Edits to a minibinder against KstR2

The target is the HTH-type transcriptional repressor KstR2 from Actinomycetes.

Target sequence: MSRLEAGGTREKILAAACELFGTHTYRAATMREIAERLGIAKPSLYHHFASKAEILDSLISTPIGELAAVIDAAAAERDPAEGRRRVLRGCIDVIVDHRDVMRLLLRDASVYSDDSTRVVARVVTTVDRAIELLAGPDADWRARLRAAQAFAAATDPISQFADAPDAELRDELFRGARAILDLA

Starting binder, 65 residues: MSKHSAAFWLIFSLARNVARNRRTGDDGGASAEDVEEAVDRLVDVFGLSPEEEAALRARARFTLR

In silico complex, binder last:
């Protein structure tokens, strides 16, 4: 509910859809159910979004855009070690801040079977950029292995520990992922 | 090392969730077929080679067991 609670009717639609996708899967959820949950007429919903796919695209655009911005900023760092720390910290923060949407992306395979969304390209391309930055310039296979391990360690546990205090969780994920990178 | 590390990371995450749901009896989530279709999308979008596709499907199917 955190990042999706604000604003007018469009934001309310996005929040309701995110919750419904989380409980029903993206595939099973319908435009009718979204409208019913909000207590609005179906034509009112269609005024804002032409399809379930358009709603999903809107939901993911914010966290994926924030991930890309984190990666861009980290890539601009002159010190590669600082760049790596910034991408780890920033990716953790984005994923935790947007955990409801990220849960859909990481746990609901039906999201990716919808040909109309291009979600798979956006997610995979963005994450590969993060891993490449973690590996560093001219990385050998060991550095690339450690980068992939560190990214997974930083991100995989987030959904399993949703009840942990946010600040402590972020710090522990960062510390673990950085320890893996330091093995290189 | 594969230049598509994120594809393996994503497919592992998706398949693991399906496997977890099977173990807990929660069948309201995504299916193994959804994971296979996600692999289909990755193959199409990124032009994966037959070898890359086979590796990714093997990862998914092993995780689903």
């Amino acid at each position: 509910m955190s990042r999706l609670e604000a604003g007018g009717t469009r934001e309310k639609i996005l929040a309701a859809a995110c919750e419904l996708f989380g409980t029903h899967t993206y595939r099973a959820a319908t435009m009718r159910e979204i409208a019913e949950r909000l207590g609005i007429a179906k034509p009112s919903l269609y005024h804002h979004f032409a399809s379930k796919a358009e709603i999903l695209d809107s939901l993911i655009s914010t966290p994926i855009g924030e991930l890309a911005a984190v990666i861009d900023a980290a890539a601009a760092e002159r010190d590669p070690a600082e760049g790596r720390r910034r991408v780890l910290r920033g990716c953790i923060d984005v994923i935790v801040d947007h955990r409801d949407v990220m849960r859909l992306l990481l746990r609901d395979a039906s999201v990716y079977s919808d040909d109309s969304t291009r979600v798979v390209a956006r997610v995979v391309t963005t994450v590969d950029r993060a891993i490449e930055l973690l590996a560093g310039p001219d990385a050998d296979w060991r550095a690339r292995l450690r980068a992939a391990q560190a990214f997974a360690a930083a991100t995989d546990p987030i959904s399993q520990f949703a009840d942990a205090p946010d600040a402590e969780l972020r710090d522990e994920l960062f510390r673990g992922a950085r320890a893996i990178l330091d093995l290189a | 090392m594969s230049k598509h590390s994120a594809a393996f990371w994503l497919i592992f995450s998706l398949a693991r969730n399906v496997a977890r749901n099977r173990r807990t009896g929660d069948d309201g989530g995504a299916s193994a077929e959804d994971v296979e279709e996600a692999v289909d999308r990755l193959v199409d979008v990124f032009g994966l080679s037959p070898e890359e596709e086979a590796a990714l499907r093997a990862r998914a199917r092993f995780t689903l067991r």

All structures and binding effects described here, however plausible, are computed and not measured.

Step 1 makes R16M + A30L + V35A in the starting binder, which serves as the template, the best design so far. Binder R16 forms a salt bridge with target D156, loop residue A30 rests on target D108 and A109, and V35 grazes target A109. Carrying these edits, the binder is predicted to be greatly impaired in binding. No reliable bound arrangement emerges, so the edits are dropped. The lost charge pair or crowding at the loop could be responsible.

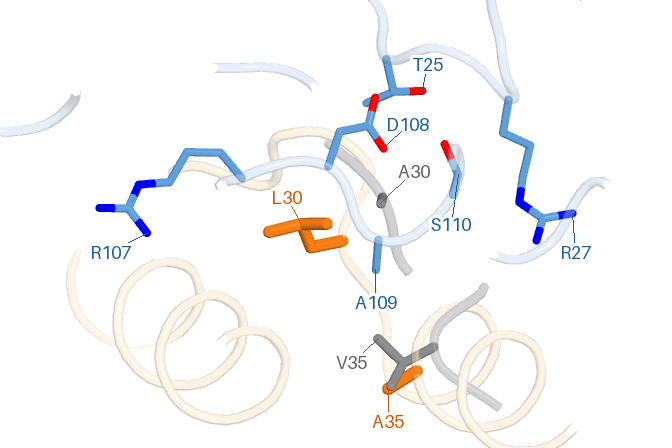
Binder edits A30L and V35A near target R27, D108, A109 and S110, with old side chains gray, new ones orange and target residues blue. Here and below, any dashes link polar atoms that lie close in one sampled model; some don't hold up in repeat predictions, and the text doesn't count them.

Step 2 is S5E + F12H + R41L. In the binder's first helix, S5 lies against target I131 and F12 brushes target D156, while R41 in the second helix makes a salt bridge and a backbone hydrogen bond with target D115. In the model, this variant seems to bind far less strongly than the template. E5 adds target A148, H12 remains peripheral, and L41 meets target Y112, S113, T117 and V120. The extra packing may not repay the loss of D115 and several neighboring contacts, though no edit is isolated.

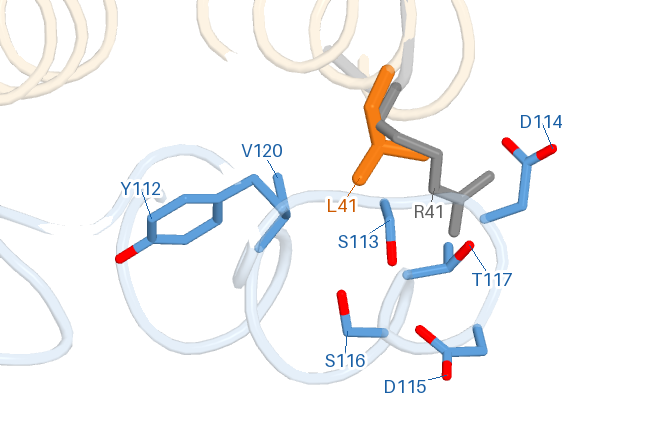
R41L beside target Y112, S113, D115, T117 and V120.

Step 3 tries S5D + S13K + R16K. Binder S5 touches target I131, S13 hydrogen-bonds to the backbone of target L106, and R16 pairs with target D156. My guess, from the prediction, is that these edits leave binding essentially unchanged, and the template stays. D5 only skims target D128, and binder W9 loses its hydrogen bond to target T155. K16 leaves the interface, but K13 takes over the salt bridge, suggesting that either position can supply the positive charge.

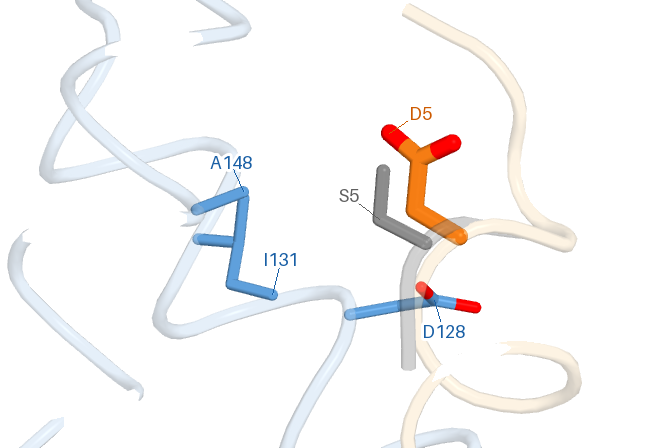
S5D with target D128, I131 and A148.

Step 4 is L42I, in the second helix, where the leucine sits against target V120 and V124. What this variant does to predicted binding is improve it, and it becomes the template. I42 keeps only V120, so the contacts do not explain the gain. A branched hydrocarbon suits these valines, and isoleucine's shape may simply fit better.

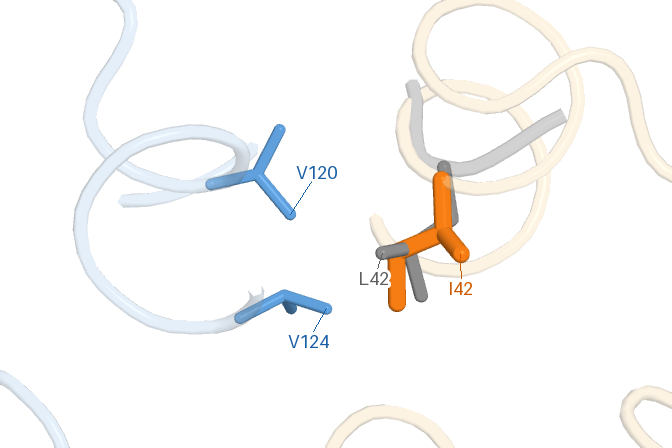
L42I next to target V120 and V124.

Step 5 is K3Y, ahead of the first helix, where the lysine just reaches target D128. Once K3Y is introduced, the modelled binder is neither tighter nor weaker, and the edit is not kept. The ring lies against D128 and binder L10 gains target V123, but added contact at the rim apparently counts for little.

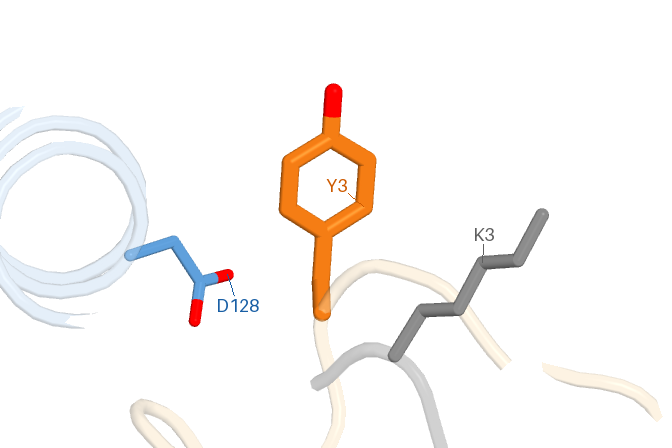
K3Y beside target D128.

Step 6 combines S5G + A6V + A7K. Binder S5 meets target I131, and A7 grazes target V124. Between them, A6 nestles against target V124, V127 and D128, hydrogen-bonding to D128 through its backbone. Carrying these edits, the binder is computed to be severely impaired, and the template stands. No dependable complex is found. Valine may be too bulky where the helix approaches the target so closely, although the other edits could contribute.

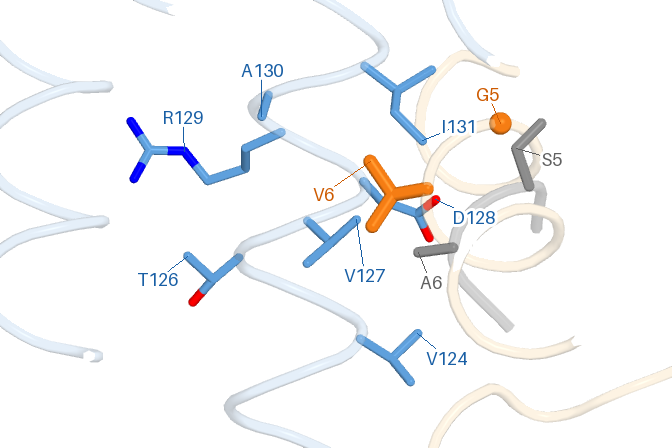
A6V and S5G near target V124, V127, D128 and I131, with the variant laid onto the earlier design's pose.

Step 7 is L10V + A30W + V45I. Binder L10 leans on target Y112, A30 on target D108 and A109, and V45 on target V120 and A121. The variant seems, by prediction, to bind much less strongly than the template. Its placement on the target is uncertain. Valine may fall short of Y112, and tryptophan, like leucine earlier, may overfill position 30.

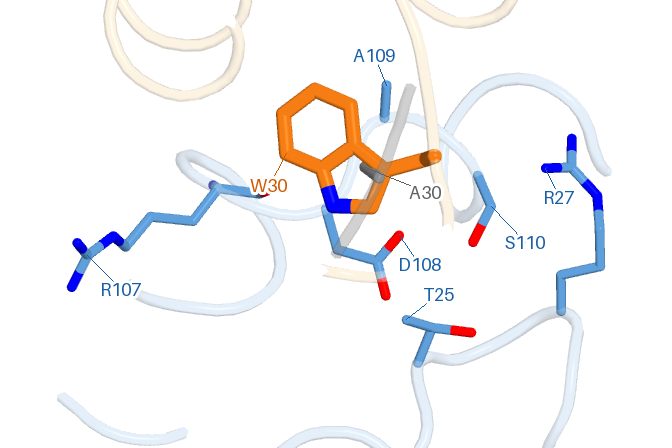
A30W among target T25, R27, D108, A109 and S110.

Step 8 makes L10Y + N17W + E37H. Binder L10 contacts target Y112, N17 hydrogen-bonds to the backbone of target R107, and E37 now pairs with target R27. My guess from the model is that these edits weaken binding sharply, so they are discarded. There is no trustworthy complex to inspect. Two polar interactions are put at risk while large rings enter the interface, and either could be costly.

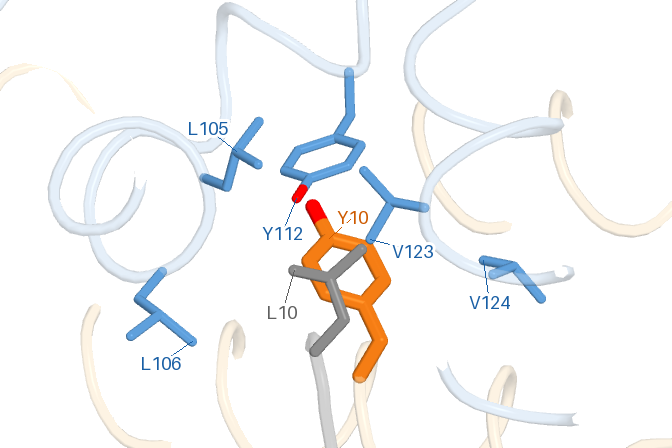
L10Y with target L105, L106, Y112, V123 and V124.

Step 9 is A7R + V35P + E37S. Binder A7 and V35 lightly touch target V124 and A109, respectively, and E37 bridges to target R27. What this variant does to computed binding is reduce it greatly, leaving the template in place. The model settles on no clear arrangement. Proline lacks the backbone hydrogen a helix needs and may distort the second helix, while serine cannot replace the charge of E37.

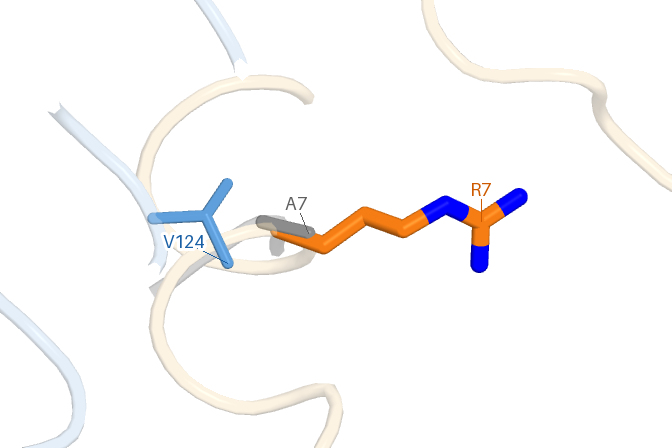
A7R beside target V124.

Step 10 tries S5D + A6G + W9F. Binder S5 touches target I131, and A6 meets target V124, V127 and D128. W9 lies against target L106, V127, F151 and A152 and hydrogen-bonds to target T155 and D156. Once these edits are introduced, the binder is predicted to become tighter, and all three enter the template.

D5 keeps I131 and gains a salt bridge with target R144, and the backbones of both D5 and G6 hydrogen-bond to target D128. F9 retains target V127, F151 and A152 without the tryptophan's hydrogen bonds, while binder L10 and I42 pick up target V123 and V124, respectively. The smaller side chains may let the helix seat more closely. Credit belongs to the set, since S5D brought no gain in its earlier company.

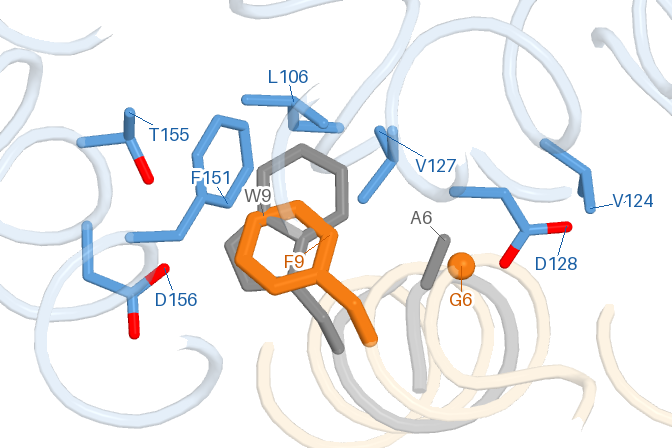
W9F and A6G with target L106, V124, V127, D128, F151, T155 and D156.

Step 11 is R20E, at a binder arginine that sits close to the like charge of target R107. Carrying R20E, the binder is essentially unchanged in predicted binding, and the edit is left out. E20 does form a salt bridge with R107. If the pair is exposed to water, screening could explain why reversing the charge matters so little.

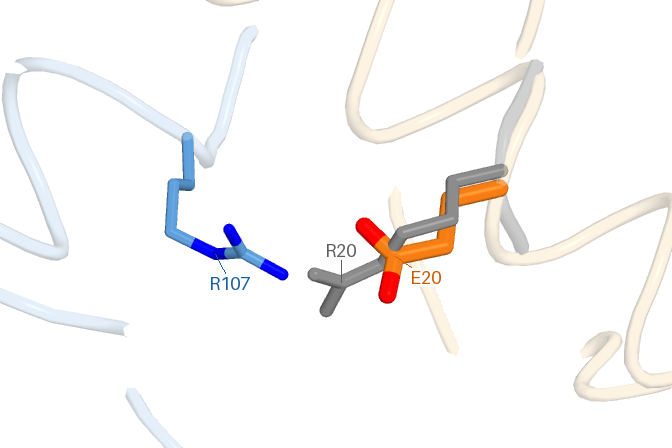
R20E next to target R107.

Step 12 is G28E + V35L + D40S. Binder loop residue G28 skirts target H24 and T25, V35 grazes target A109, and D40 has no lasting partner on the target. It seems from the model that this variant binds about as strongly as the template, which is retained. The new residues remain just as peripheral, probably explaining the tolerance. A few contacts elsewhere lapse without evident cost, including the bridge from binder E37 to target R27.

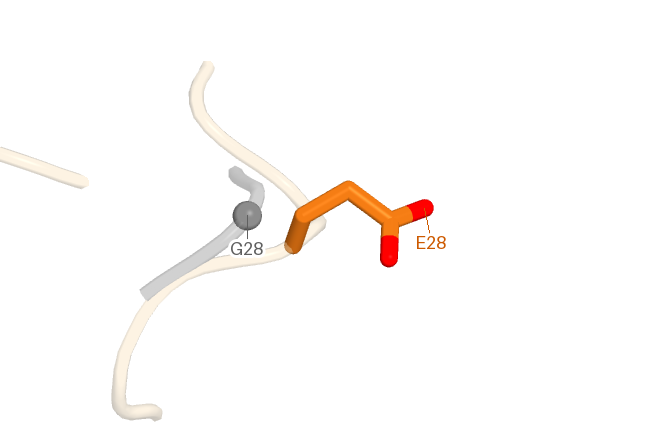
G28E, with no target residue near enough to be drawn.

Step 13 combines A7L + S13D + V35L. Binder A7 brushes target V124 and D128, S13 bonds to the backbone of target L106, and V35 just meets target A109. My guess, following the computation, is that these edits weaken binding greatly, and none is kept. L7 and L35 make fuller contact with target V124 and A109, but D13 loses the hydrogen bond and brings a negative charge near target D156. Repulsion is a likely cause, since variants containing K13 or L35 were tolerated.

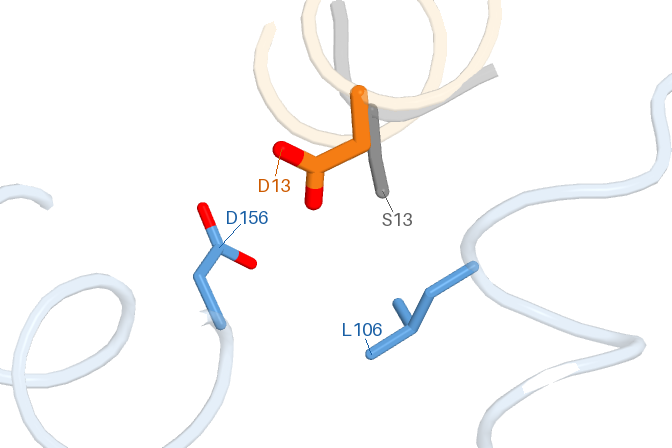
S13D near target L106 and D156.

Step 14 revisits K3Y on the current template, where binder K3 still only grazes target D128. What this variant does to predicted binding is essentially nothing, so lysine stays. Y3 skims target V124 and D128, and binder F46 gains target T125, while binder D5 comes near the like charge of D128. Position 3 again appears marginal.

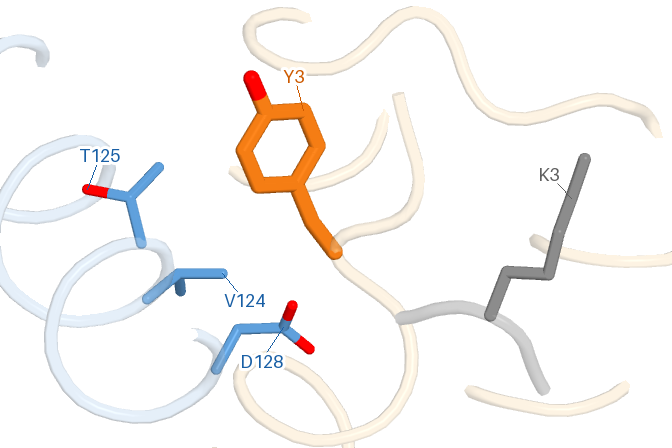
K3Y near target V124, T125 and D128, with the old binder laid onto the new pose.

Step 15 is L14Y + R16K + D34I. Binder L14 is cradled by target L106, R107, D108, A109 and Y112, and R16 pairs with target D156. D34 bridges to target R27 and rests on target A109 and S110. Once these edits are introduced, the binder is expected to be far weaker, and they are dropped. No convincing complex results. Tyrosine may not fit the leucine's niche, and isoleucine cannot pair with an arginine.

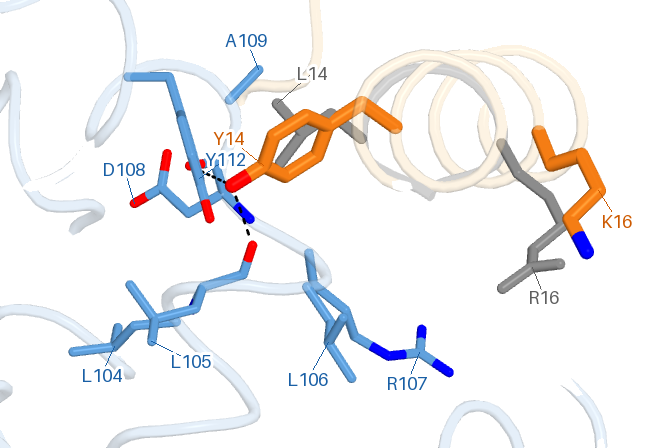
L14Y and R16K with target L106, R107, D108, A109 and Y112.

Step 16 makes F9W + L10A + L14Q. Binder F9 contacts target V127, F151 and A152, L10 contacts target Y112 and V123, and L14 occupies its niche beside target L106 and Y112. Carrying these edits, the binder is predicted to be heavily impaired, so the template holds. The bound position becomes unreliable. Earlier templates accommodated W9, making the loss of two hydrophobic leucines the likelier cause.

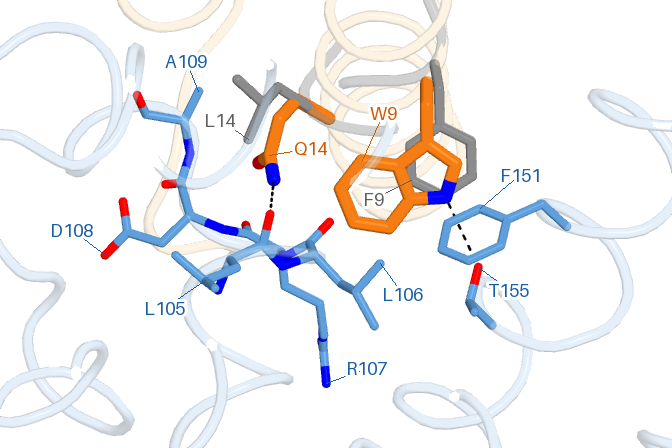
L14Q and F9W near target L106, R107, A109, F151 and T155.

Step 17 is K3E + G6E + E37Q. Binder K3 brushes target D128, the G6 backbone bonds to that same aspartate, and E37 meets target R27 and S113. By prediction, the variant seems to bind much less strongly than the template and is set aside. No well-defined complex appears. Glutamate at position 6 would put both bulk and negative charge beside D128, and E3 could add to the repulsion.

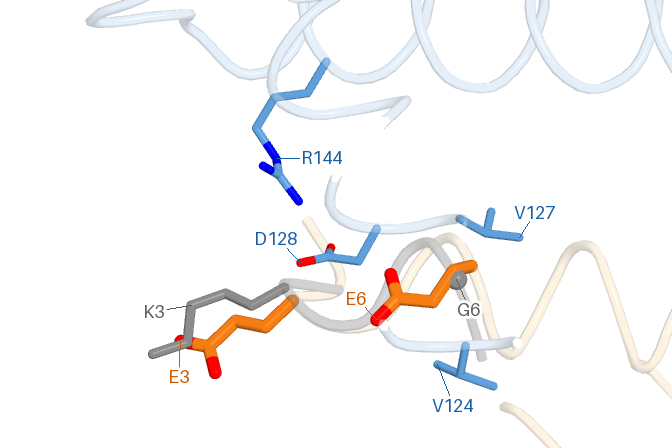
G6E and K3E with target V124, V127, D128 and R144.

Step 18 tries R16K alone, at the binder arginine paired with target D156. My guess from the model is that R16K leaves binding about the same, and arginine stays. K16 preserves the salt bridge, suggesting that either positive side chain will serve. This also points to L14Y or D34I as the source of the loss in step 15.

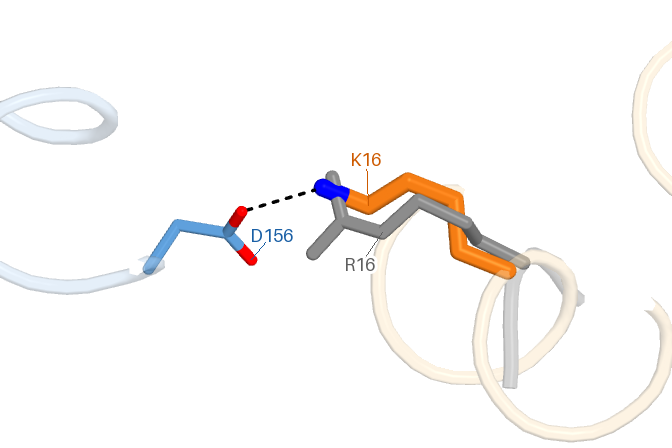
R16K beside target D156.

The best design carries S5D + A6G + W9F + L42I. It is predicted to bind more strongly than the starting binder, with a confidently modelled interface.

Final binder: MSKHDGAFFLIFSLARNVARNRRTGDDGGASAEDVEEAVDRIVDVFGLSPEEEAALRARARFTLR

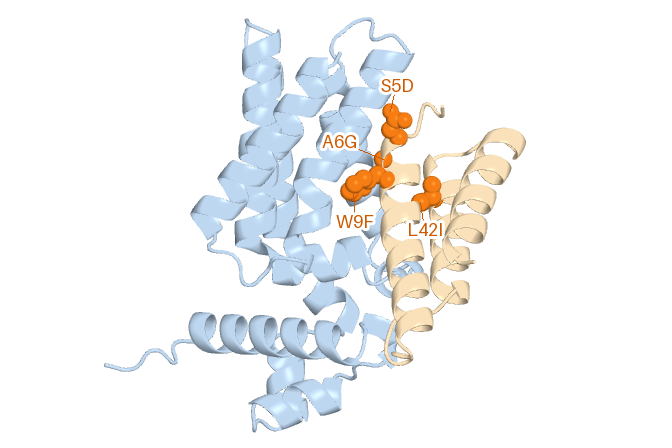
The whole final complex, with the target pale blue, the binder pale orange and side chains that differ from the start as orange spheres.

The predictions favor a hydrophobic face on the binder's first helix: F9 against target V127, F151 and A152, L10 against target Y112 and V123, and L14 beside target L106 and Y112. They favor a very small residue at position 6, whose backbone meets target D128, together with D5 reaching target R144. On the second helix, I42, V45 and F46 cover target V120, A121 and V124, and L42I is the only edit to give a predicted gain by itself.

Around this core, the favored design has binder S13 and N17 bonding to the target backbone at L106 and R107, a positive side chain facing target D156, and binder D34 and E37 near target R27. The predictions argue against bulk at binder positions 6 and 30, acids at 6 and 13, proline in the second helix, and replacing L10 or L14, although these warnings all come from combined edits. An extra contact or salt bridge at the rim, as at binder positions 3 and 20, offers no clear predicted benefit.